Interviewer: How does an antibody grip a site where greasy isoleucine and leucine side chains sit among polar groups that are costly to strip of water?

The target is translation initiation factor IF-3 from Deltaproteobacteria: MRRRPQKPRPTGASQYRINHQIRIPQIRVIGPEGDQLGIMSPDEARDIAVEAGLDLVEVAPTAKPPVCRIMDYGKFRYEQSKKVSSARSARVEIKTLRMRPKTDTHDMETITRKARSFLEKGDKVRFVMRLRGREQAHISLWITKLNAMVETLNDIATVIQTPRIEGRMITATIEPNNSSSQSSSSSSSSAPSTTTSSSSS

The starting Fv, numbered sequentially along each chain, is: VH: EVQLLESGGGLVQPGGSLRLSCAASGFTDNSYLETWVRQAPGKGLEWVSSIITGLGSTYYADSVKGRFTISRDNSKNTLYLQMNSLRAEDTAVYYCAKIPLVFFSKGENDLWGRGTLVTVSS VL: DIQMTQSPSSLSASVGDRVTITCRASQSIGILLNWYQQKPGKAPKLLIYATSKLQSGVPSRFSGSGSGTDFTLTISSLQPEDFATYYCQQLLTNPLTFGQGTKLEIK

Backbone model:
Amino acid sequence: MRRRPQKPRPTGASQYRINHQIRIPQIRVIGPEGDQLGIMSPDEARDIAVEAGLDLVEVAPTAKPPVCRIMDYGKFRYEQSKKVSSARSARVEIKTLRMRPKTDTHDMETITRKARSFLEKGDKVRFVMRLRGREQAHISLWITKLNAMVETLNDIATVIQTPRIEGRMITATIEPNNSSSQSSSSSSSSAPSTTTSSSSS
Amino acid sequence: EVQLLESGGGLVQPGGSLRLSCAASGFTDNSYLETWVRQAPGKGLEWVSSIITGLGSTYYADSVKGRFTISRDNSKNTLYLQMNSLRAEDTAVYYCAKIPLVFFSKGENDLWGRGTLVTVSS
Amino acid sequence: DIQMTQSPSSLSASVGDRVTITCRASQSIGILLNWYQQKPGKAPKLLIYATSKLQSGVPSRFSGSGSGTDFTLTISSLQPEDFATYYCQQLLTNPLTFGQGTKLEIK
Repeated sequence: MRRRPQKPRPTGASQYRINHQIRIPQIRVIGPEGDQLGIMSPDEARDIAVEAGLDLVEVAPTAKPPVCRIMDYGKFRYEQSKKVSSARSARVEIKTLRMRPKTDTHDMETITRKARSFLEKGDKVRFVMRLRGREQAHISLWITKLNAMVETLNDIATVIQTPRIEGRMITATIEPNNSSSQSSSSSSSSAPSTTTSSSSS
Repeated sequence: EVQLLESGGGLVQPGGSLRLSCAASGFTDNSYLETWVRQAPGKGLEWVSSIITGLGSTYYADSVKGRFTISRDNSKNTLYLQMNSLRAEDTAVYYCAKIPLVFFSKGENDLWGRGTLVTVSS
Repeated sequence: DIQMTQSPSSLSASVGDRVTITCRASQSIGILLNWYQQKPGKAPKLLIYATSKLQSGVPSRFSGSGSGTDFTLTISSLQPEDFATYYCQQLLTNPLTFGQGTKLEIK
């Protein structure tokens, strides 16, 4: 008798519906700090998530109405993967750095310096670039801008998730190259090949 | 392997309508332009319409604006082009494509269907 | 709209030749330019993205350069399978216009 909790929880274990994948007319929304925001449409909930620089994640699809939570989905996926390897990578965190498409060079350099500092401490870094309506017309430009910044960090970091669109955000995640830092156990062991983010379409 | 397959082309009179479908046999990530590109006989490529995977924003060439509608059915992993008020100059092979917005790693490729012919003639 | 003008419209060359095709944008597009190859009766295929990045599986004899408004596709030593029509496309803003094409024929 075995397992039932194994990942056979539903589909592909760590795959949740997020952002525009949520199409049910009414959902119960829980805010980033666990506060109940009430029942609303997915459009309203996504607007709240976008304003906070976060994602709308369907955490309880079988509830009536389904329950969604506003959270940093990249960090959440990482924490789920981390549970598999938690014994050796304790204390590794994911630091989220936020920006806008029109963030100027000085602020981008500041964000890059923060990212270097986090990576040197062994933390993983998730970048989130929020898009406004008209900025979506130049989406390739903004993806390229984020990728250029990520590439400046290739000397000390490895890309876990390349820049991609998630709702009204472009996101990317990187991890330190130094697998020998503390405990040395690197990153979530299962993650690499499951940059499955790319398999979702 | 992932493949794209167009269907729905054919012969139609001016003013008529057709709906093109583009079915995908697998999944790709969210960093693609899902695009319709057409090519009139003996002519070059013309961009017709795009939808950005993940955002849902839609865009149209001026020559088709108001007459064509791009849409996606995520449950069927299928891209559509509804073509109304067709004109002789809409005659072309129509390709669906998934064109990566930015390539970041080796192995990511554009995807194109084989094309479907639309002929608009009296 | 951003117009993309390719030169030449057609070109005859021999196997082993160095071939250069140019593409000019009506306004700056930075580096947001793709090059495609299309053989008769087939769908297009991406060769080069972001002006100079070689797509996986594309032979190293293909290279791209430029920025702003002027872009170049170069084939350093033409092979029999390179006879095709080549298109540039800008990806800065909609409409995502193509150049009119350059037909490369065997001499």

Designer: It has to cover the greasy patches while giving buried polar groups partners. Every structure and binding effect discussed here is computed, not measured.

Interviewer: What do VH p.Thr28Tyr and p.Asp29Asn do?

Designer: Predicted binding is essentially unchanged, so the parent sequence stays. Neither residue at VH 28 makes steady contact, and VH Asn29 only grazes target Arg164.

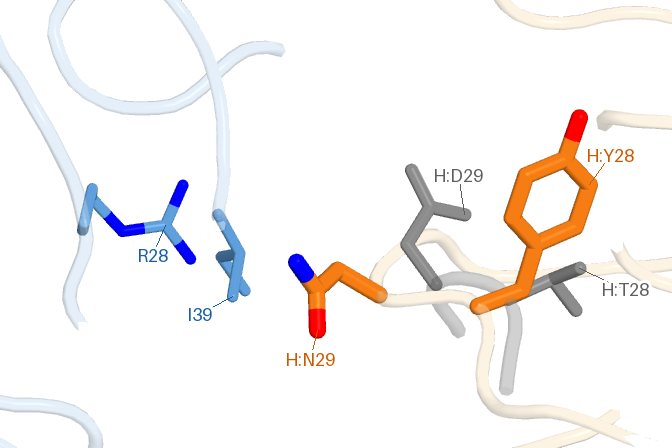
VH p.Asp29Asn and p.Thr28Tyr, old binder overlaid on the new pose, with old side chains gray, new ones orange and target residues, here Arg28 and Ile39, blue. In every panel, a dashed line is a polar contact in that particular model; a bond that most other predictions lack is treated as absent in the text.

Interviewer: And VH p.Ile52Glu with VL p.Thr93Lys?

Designer: Predicted affinity falls sharply. In the parent, VH Ile52 rests against target Ile139, and VL Thr93 against target His138. The candidate has no reliable pose, but a charge beside greasy Ile139 is a plausible cost.

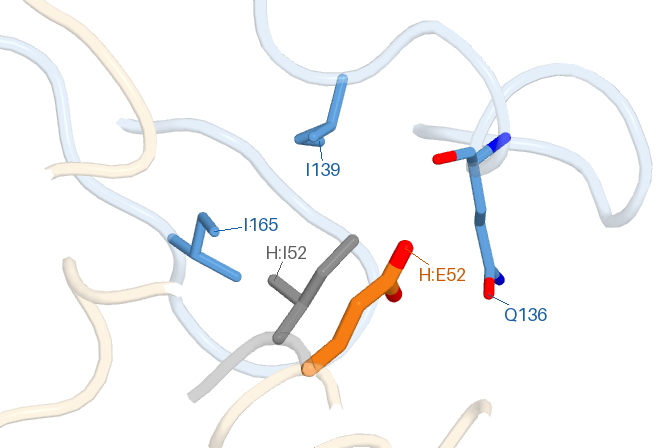
VH p.Ile52Glu overlaid on the parent's pose, with target Gln136, Ile139 and Ile165.

Interviewer: What about VH p.Gly54Ala and p.Phe104Thr?

Designer: Predicted binding is about the same, and neither is kept. The pose shifts, and VH Ala54 meets target Ile165, where glycine only brushed target Gly167. VH Thr104 keeps phenylalanine's contact with target Thr162 but loses Asn147, so gain and loss may cancel.

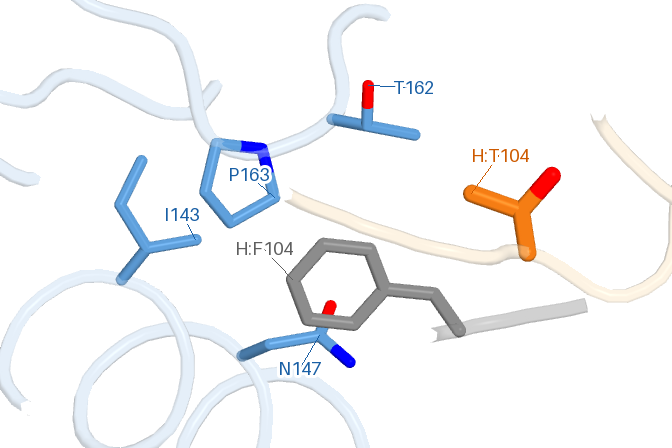
VH p.Phe104Thr with target Ile143, Asn147, Thr162 and Pro163.

Interviewer: How do VL p.Gly30Glu and p.Leu92Tyr fare?

Designer: Predicted binding is stronger, making this the parent sequence. VL Tyr92 keeps leucine's backbone hydrogen bond to target His138 and its contact with Leu141, and also lies against His138, perhaps thanks to its broad ring. VL Glu30 skims target Leu141, which glycine missed. The pose shifts, and VL Asn94 gains a backbone hydrogen bond with target Ala137. Either replacement could be responsible.

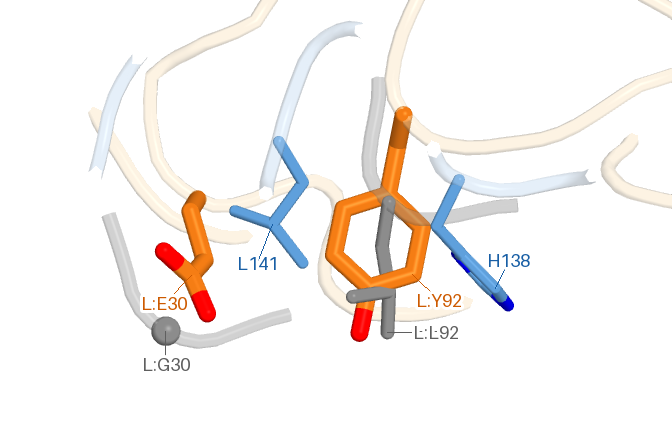
VL p.Leu92Tyr and p.Gly30Glu with target His138 and Leu141.

Interviewer: What follows from VH p.Tyr59Glu and VL p.Leu91Ala?

Designer: The candidate is far less likely to bind, by the model. VH Tyr59 covers target Ala137 and hydrogen-bonds to its backbone, while VL Leu91 just reaches target Ser140. No dependable pose remains, possibly because glutamate is too short to stand in for tyrosine.

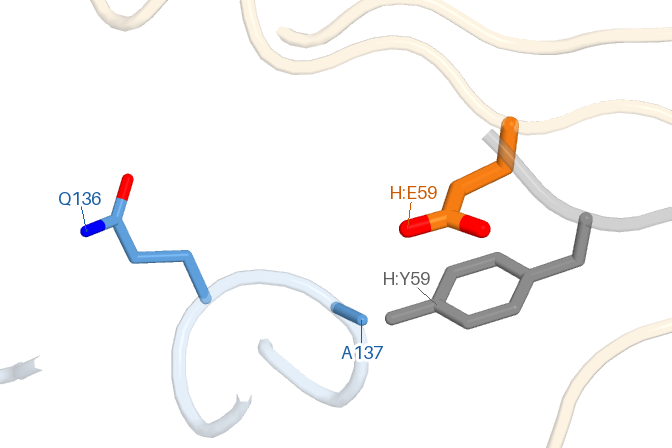
VH p.Tyr59Glu with target Gln136 and Ala137.

Interviewer: And VH p.Pro100Glu with VL p.Leu32Tyr?

Designer: Predicted binding is greatly reduced. VL Leu32 fits against target Ser140 and Leu141, where a ring may be too bulky. VH Pro100 has no steady contact but could shape CDR-H3. Without a credible new pose, both explanations are guesses.

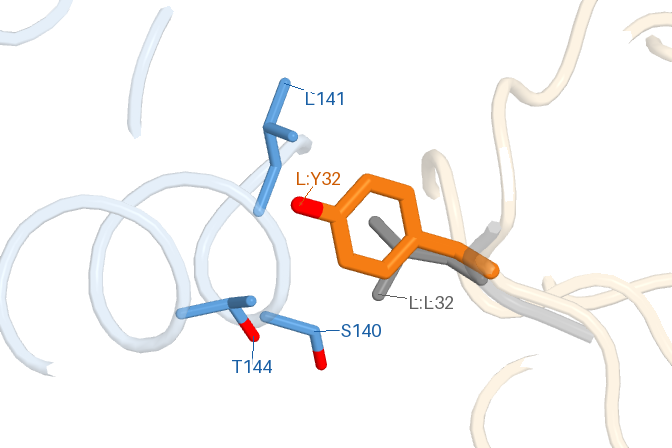
VL p.Leu32Tyr overlaid on the parent's pose, with target Ser140, Leu141 and Thr144.

Interviewer: What happens with VL p.Tyr92Pro and p.Asn94Tyr?

Designer: This candidate is predicted to bind much worse. The parent's residues anchor CDR-L3 through hydrogen bonds to target His138 and Ala137. Proline restricts the backbone and tyrosine lacks asparagine's side-chain amide, which may explain why no pose is convincing.

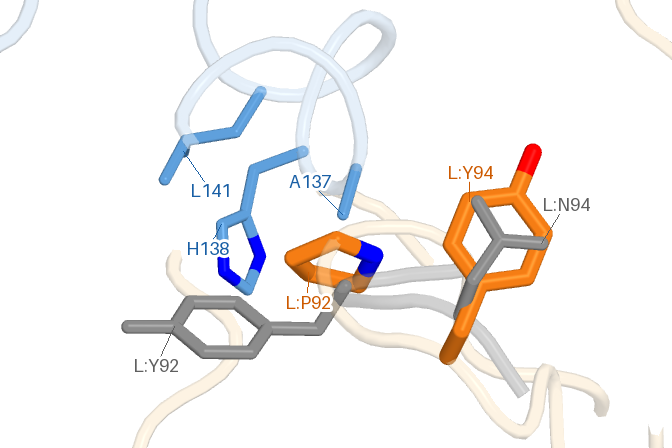
VL p.Tyr92Pro and p.Asn94Tyr with target Ala137, His138 and Leu141.

Interviewer: What of VH p.Phe104Thr paired with VL p.Leu32Ile?

Designer: Predicted affinity rises, and both are carried forward. VL Ile32 adds target Thr144 to leucine's Ser140 and Leu141, so its branching may suit this helix. VH Thr104 sits on target Thr162, whereas this parent's phenylalanine only grazes Asn147. VL Glu30 settles onto target Leu141 as VL Tyr92 leaves it. VH Ser57 loses its hydrogen bond to target Gln136, and VH Tyr59 its packing on target Ala137.

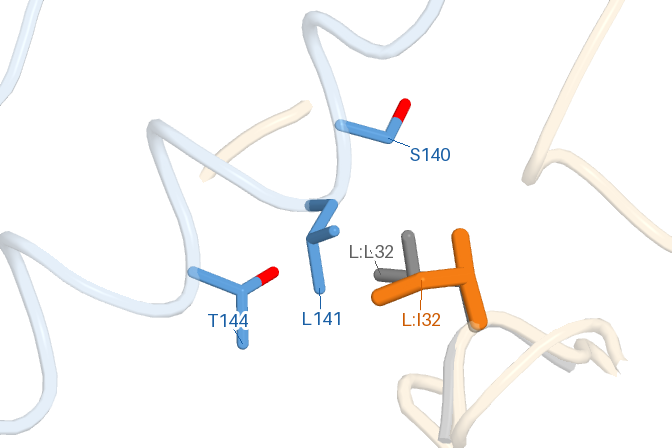
VL p.Leu32Ile, old binder overlaid on the new pose, with target Ser140, Leu141 and Thr144.

Interviewer: How about VH p.Gly54Ala and p.Phe103Ile with VL p.Thr93Ser?

Designer: Predicted binding is improved, giving a new parent sequence. VH Ala54 trades glycine's backbone hydrogen bond with target Gly167 for contact with Ile165, and VH Leu55 joins it there, while VH Val102 leaves target Pro163. VH 103 and VL 93 touch the target only lightly, before and after. Covering greasy Ile165 may help, though the earlier candidate with Ala54 shows no net gain.

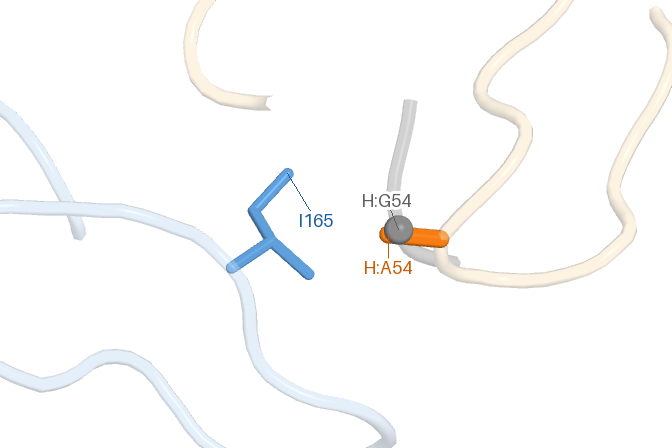
VH p.Gly54Ala with target Ile165.

Interviewer: And VH p.Ser31Asn and p.Val102Phe with VL p.Ser93Thr?

Designer: Predicted binding is much weaker. Yet VH Asn31 keeps serine's contact with target Arg164 and adds hydrogen bonds to the Pro163 and Ile165 backbone. VH Phe102 adds target Pro163 to valine's Ile143 and Asn147, and VL Thr93 presses closer to target His138. These contacts do not explain the drop.

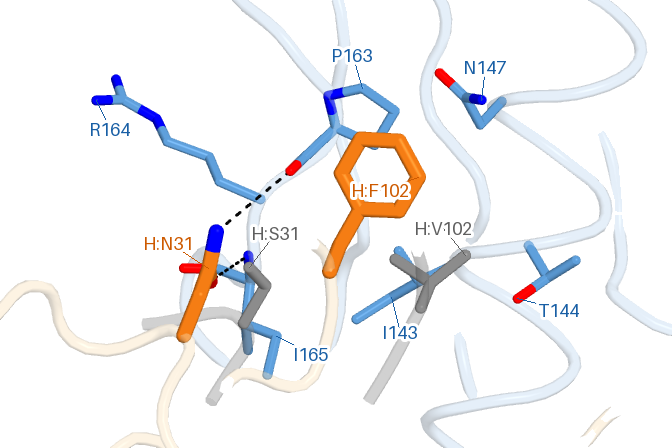
VH p.Val102Phe and p.Ser31Asn with target Ile143, Thr144, Asn147, Pro163, Arg164 and Ile165.

Interviewer: What do VH p.Asn30Asp and VL p.Tyr92Gln change?

Designer: The candidate is predicted to bind worse. VH Asn30 hydrogen-bonds to the backbone of target Ile165, which aspartate hardly reaches, perhaps because it cannot donate that bond. VL Gln92 keeps the backbone bond to target His138 but loses the packing that tyrosine makes with His138 and Leu141 in this parent.

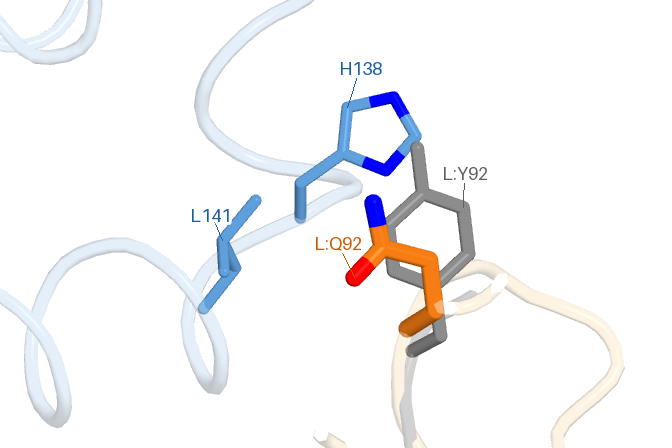
VL p.Tyr92Gln with target His138 and Leu141.

Interviewer: What about VH p.Leu55Ile and p.Val102Ile?

Designer: Predicted affinity falls. VH Ile55 contacts target Gly167 instead of Ile165. VH Ile102 keeps target Ile143 and Asn147 and adds Pro163, as phenylalanine does, so extra bulk there may be unwelcome.

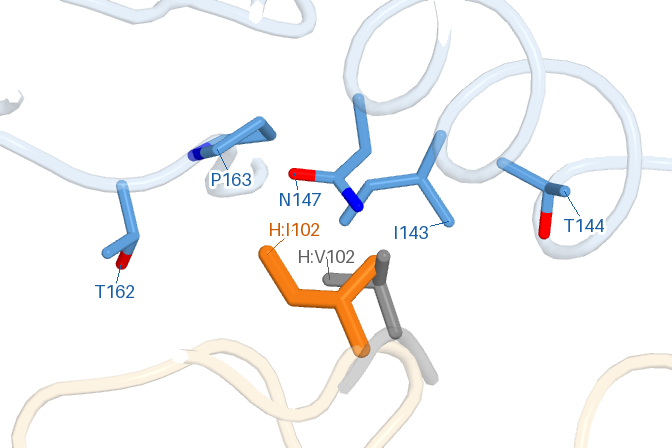
VH p.Val102Ile with target Ile143, Thr144, Asn147, Thr162 and Pro163.

Interviewer: And VH p.Asn30Ser and p.Lys106Ser with VL p.Ile32Phe?

Designer: By the model, it is much less likely to bind, and no trustworthy pose emerges. The serines may be too short to keep VH Asn30's hydrogen bond to target Ile165 and VH Lys106's contact with target Thr162. A ring at VL 32 may again crowd the target helix.

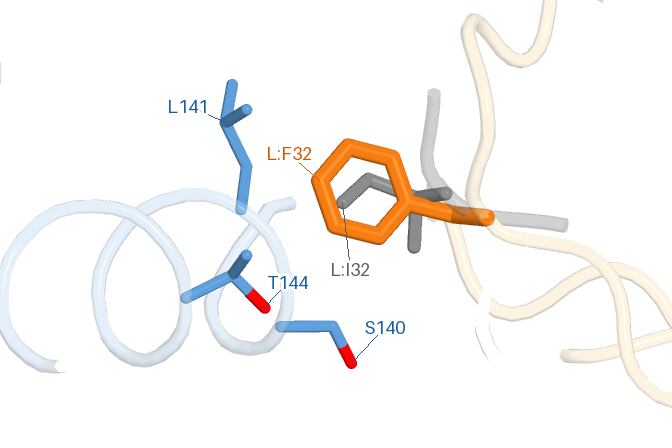
VL p.Ile32Phe with target Ser140, Leu141 and Thr144.

Interviewer: How do VH p.Leu55Ile and p.Glu108Asp with VL p.Ser93Asp fare?

Designer: Predicted binding is far weaker. VH Ile55 keeps target Ile165 and adds Gln136, and VH Ile52 gains target Ile139. VH Asp108 loses a faint contact with target Thr162, while VL Asp93 moves against target His138. Partly burying that charge could cost something, but the contacts give no clear cause.

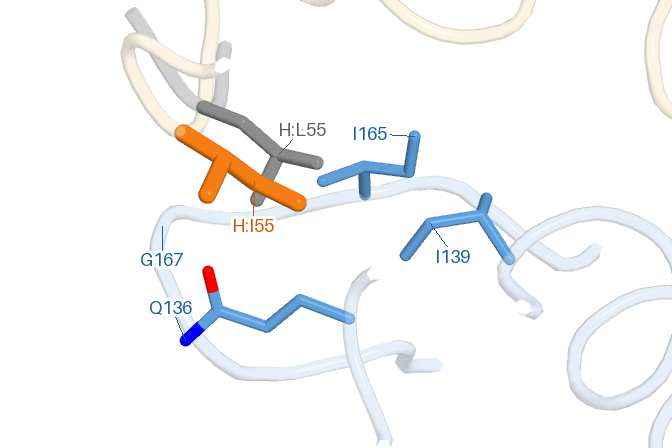
VH p.Leu55Ile with target Gln136, Ile139, Ile165 and Gly167.

Interviewer: Which sequence comes out best?

Designer: The one carrying VH p.Gly54Ala, p.Phe103Ile and p.Phe104Thr with VL p.Gly30Glu, p.Leu32Ile, p.Leu92Tyr and p.Thr93Ser. It is predicted to bind far better than the start, with moderate confidence in its interface.

Its sequence is: VH: EVQLLESGGGLVQPGGSLRLSCAASGFTDNSYLETWVRQAPGKGLEWVSSIITALGSTYYADSVKGRFTISRDNSKNTLYLQMNSLRAEDTAVYYCAKIPLVITSKGENDLWGRGTLVTVSS VL: DIQMTQSPSSLSASVGDRVTITCRASQSIEIILNWYQQKPGKAPKLLIYATSKLQSGVPSRFSGSGSGTDFTLTISSLQPEDFATYYCQQLYSNPLTFGQGTKLEIK

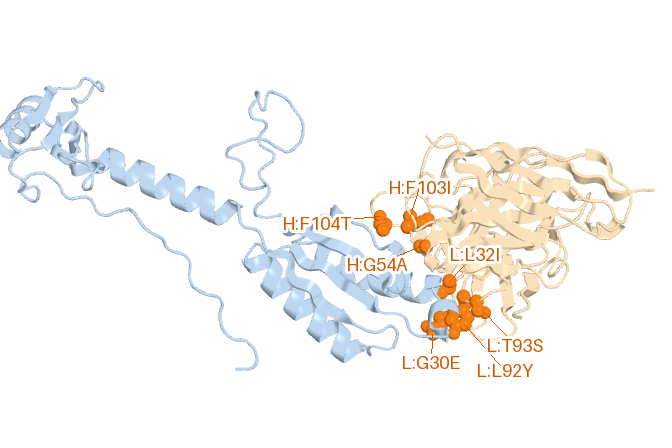
The final complex, target pale blue and binder pale orange, with side chains that differ from the start as orange spheres.

Interviewer: So what does this target want?

Designer: Along the target helix, the predictions favor aliphatic side chains: VL Ile32 at Ser140, Leu141 and Thr144, and VH Leu101 and Val102 at Ile143. They favor a ring and a backbone hydrogen bond from VL Tyr92 at target His138, with VL Glu30 flanking target Leu141. Target Ile165 suits nonpolar VH Ala54 and Leu55, plus a hydrogen bond from VH Asn30. VH Ser31 meets target Arg164, and VH Thr104 and Lys106 cover target Thr162.

The predictions disfavor rings at VL 32, proline or glutamine at VL 92, larger residues at VH 102, isoleucine at VH 55, and charges at VH 52, VH 59 or VL 93. Because replacements always come in groups, each of these preferences is an inference.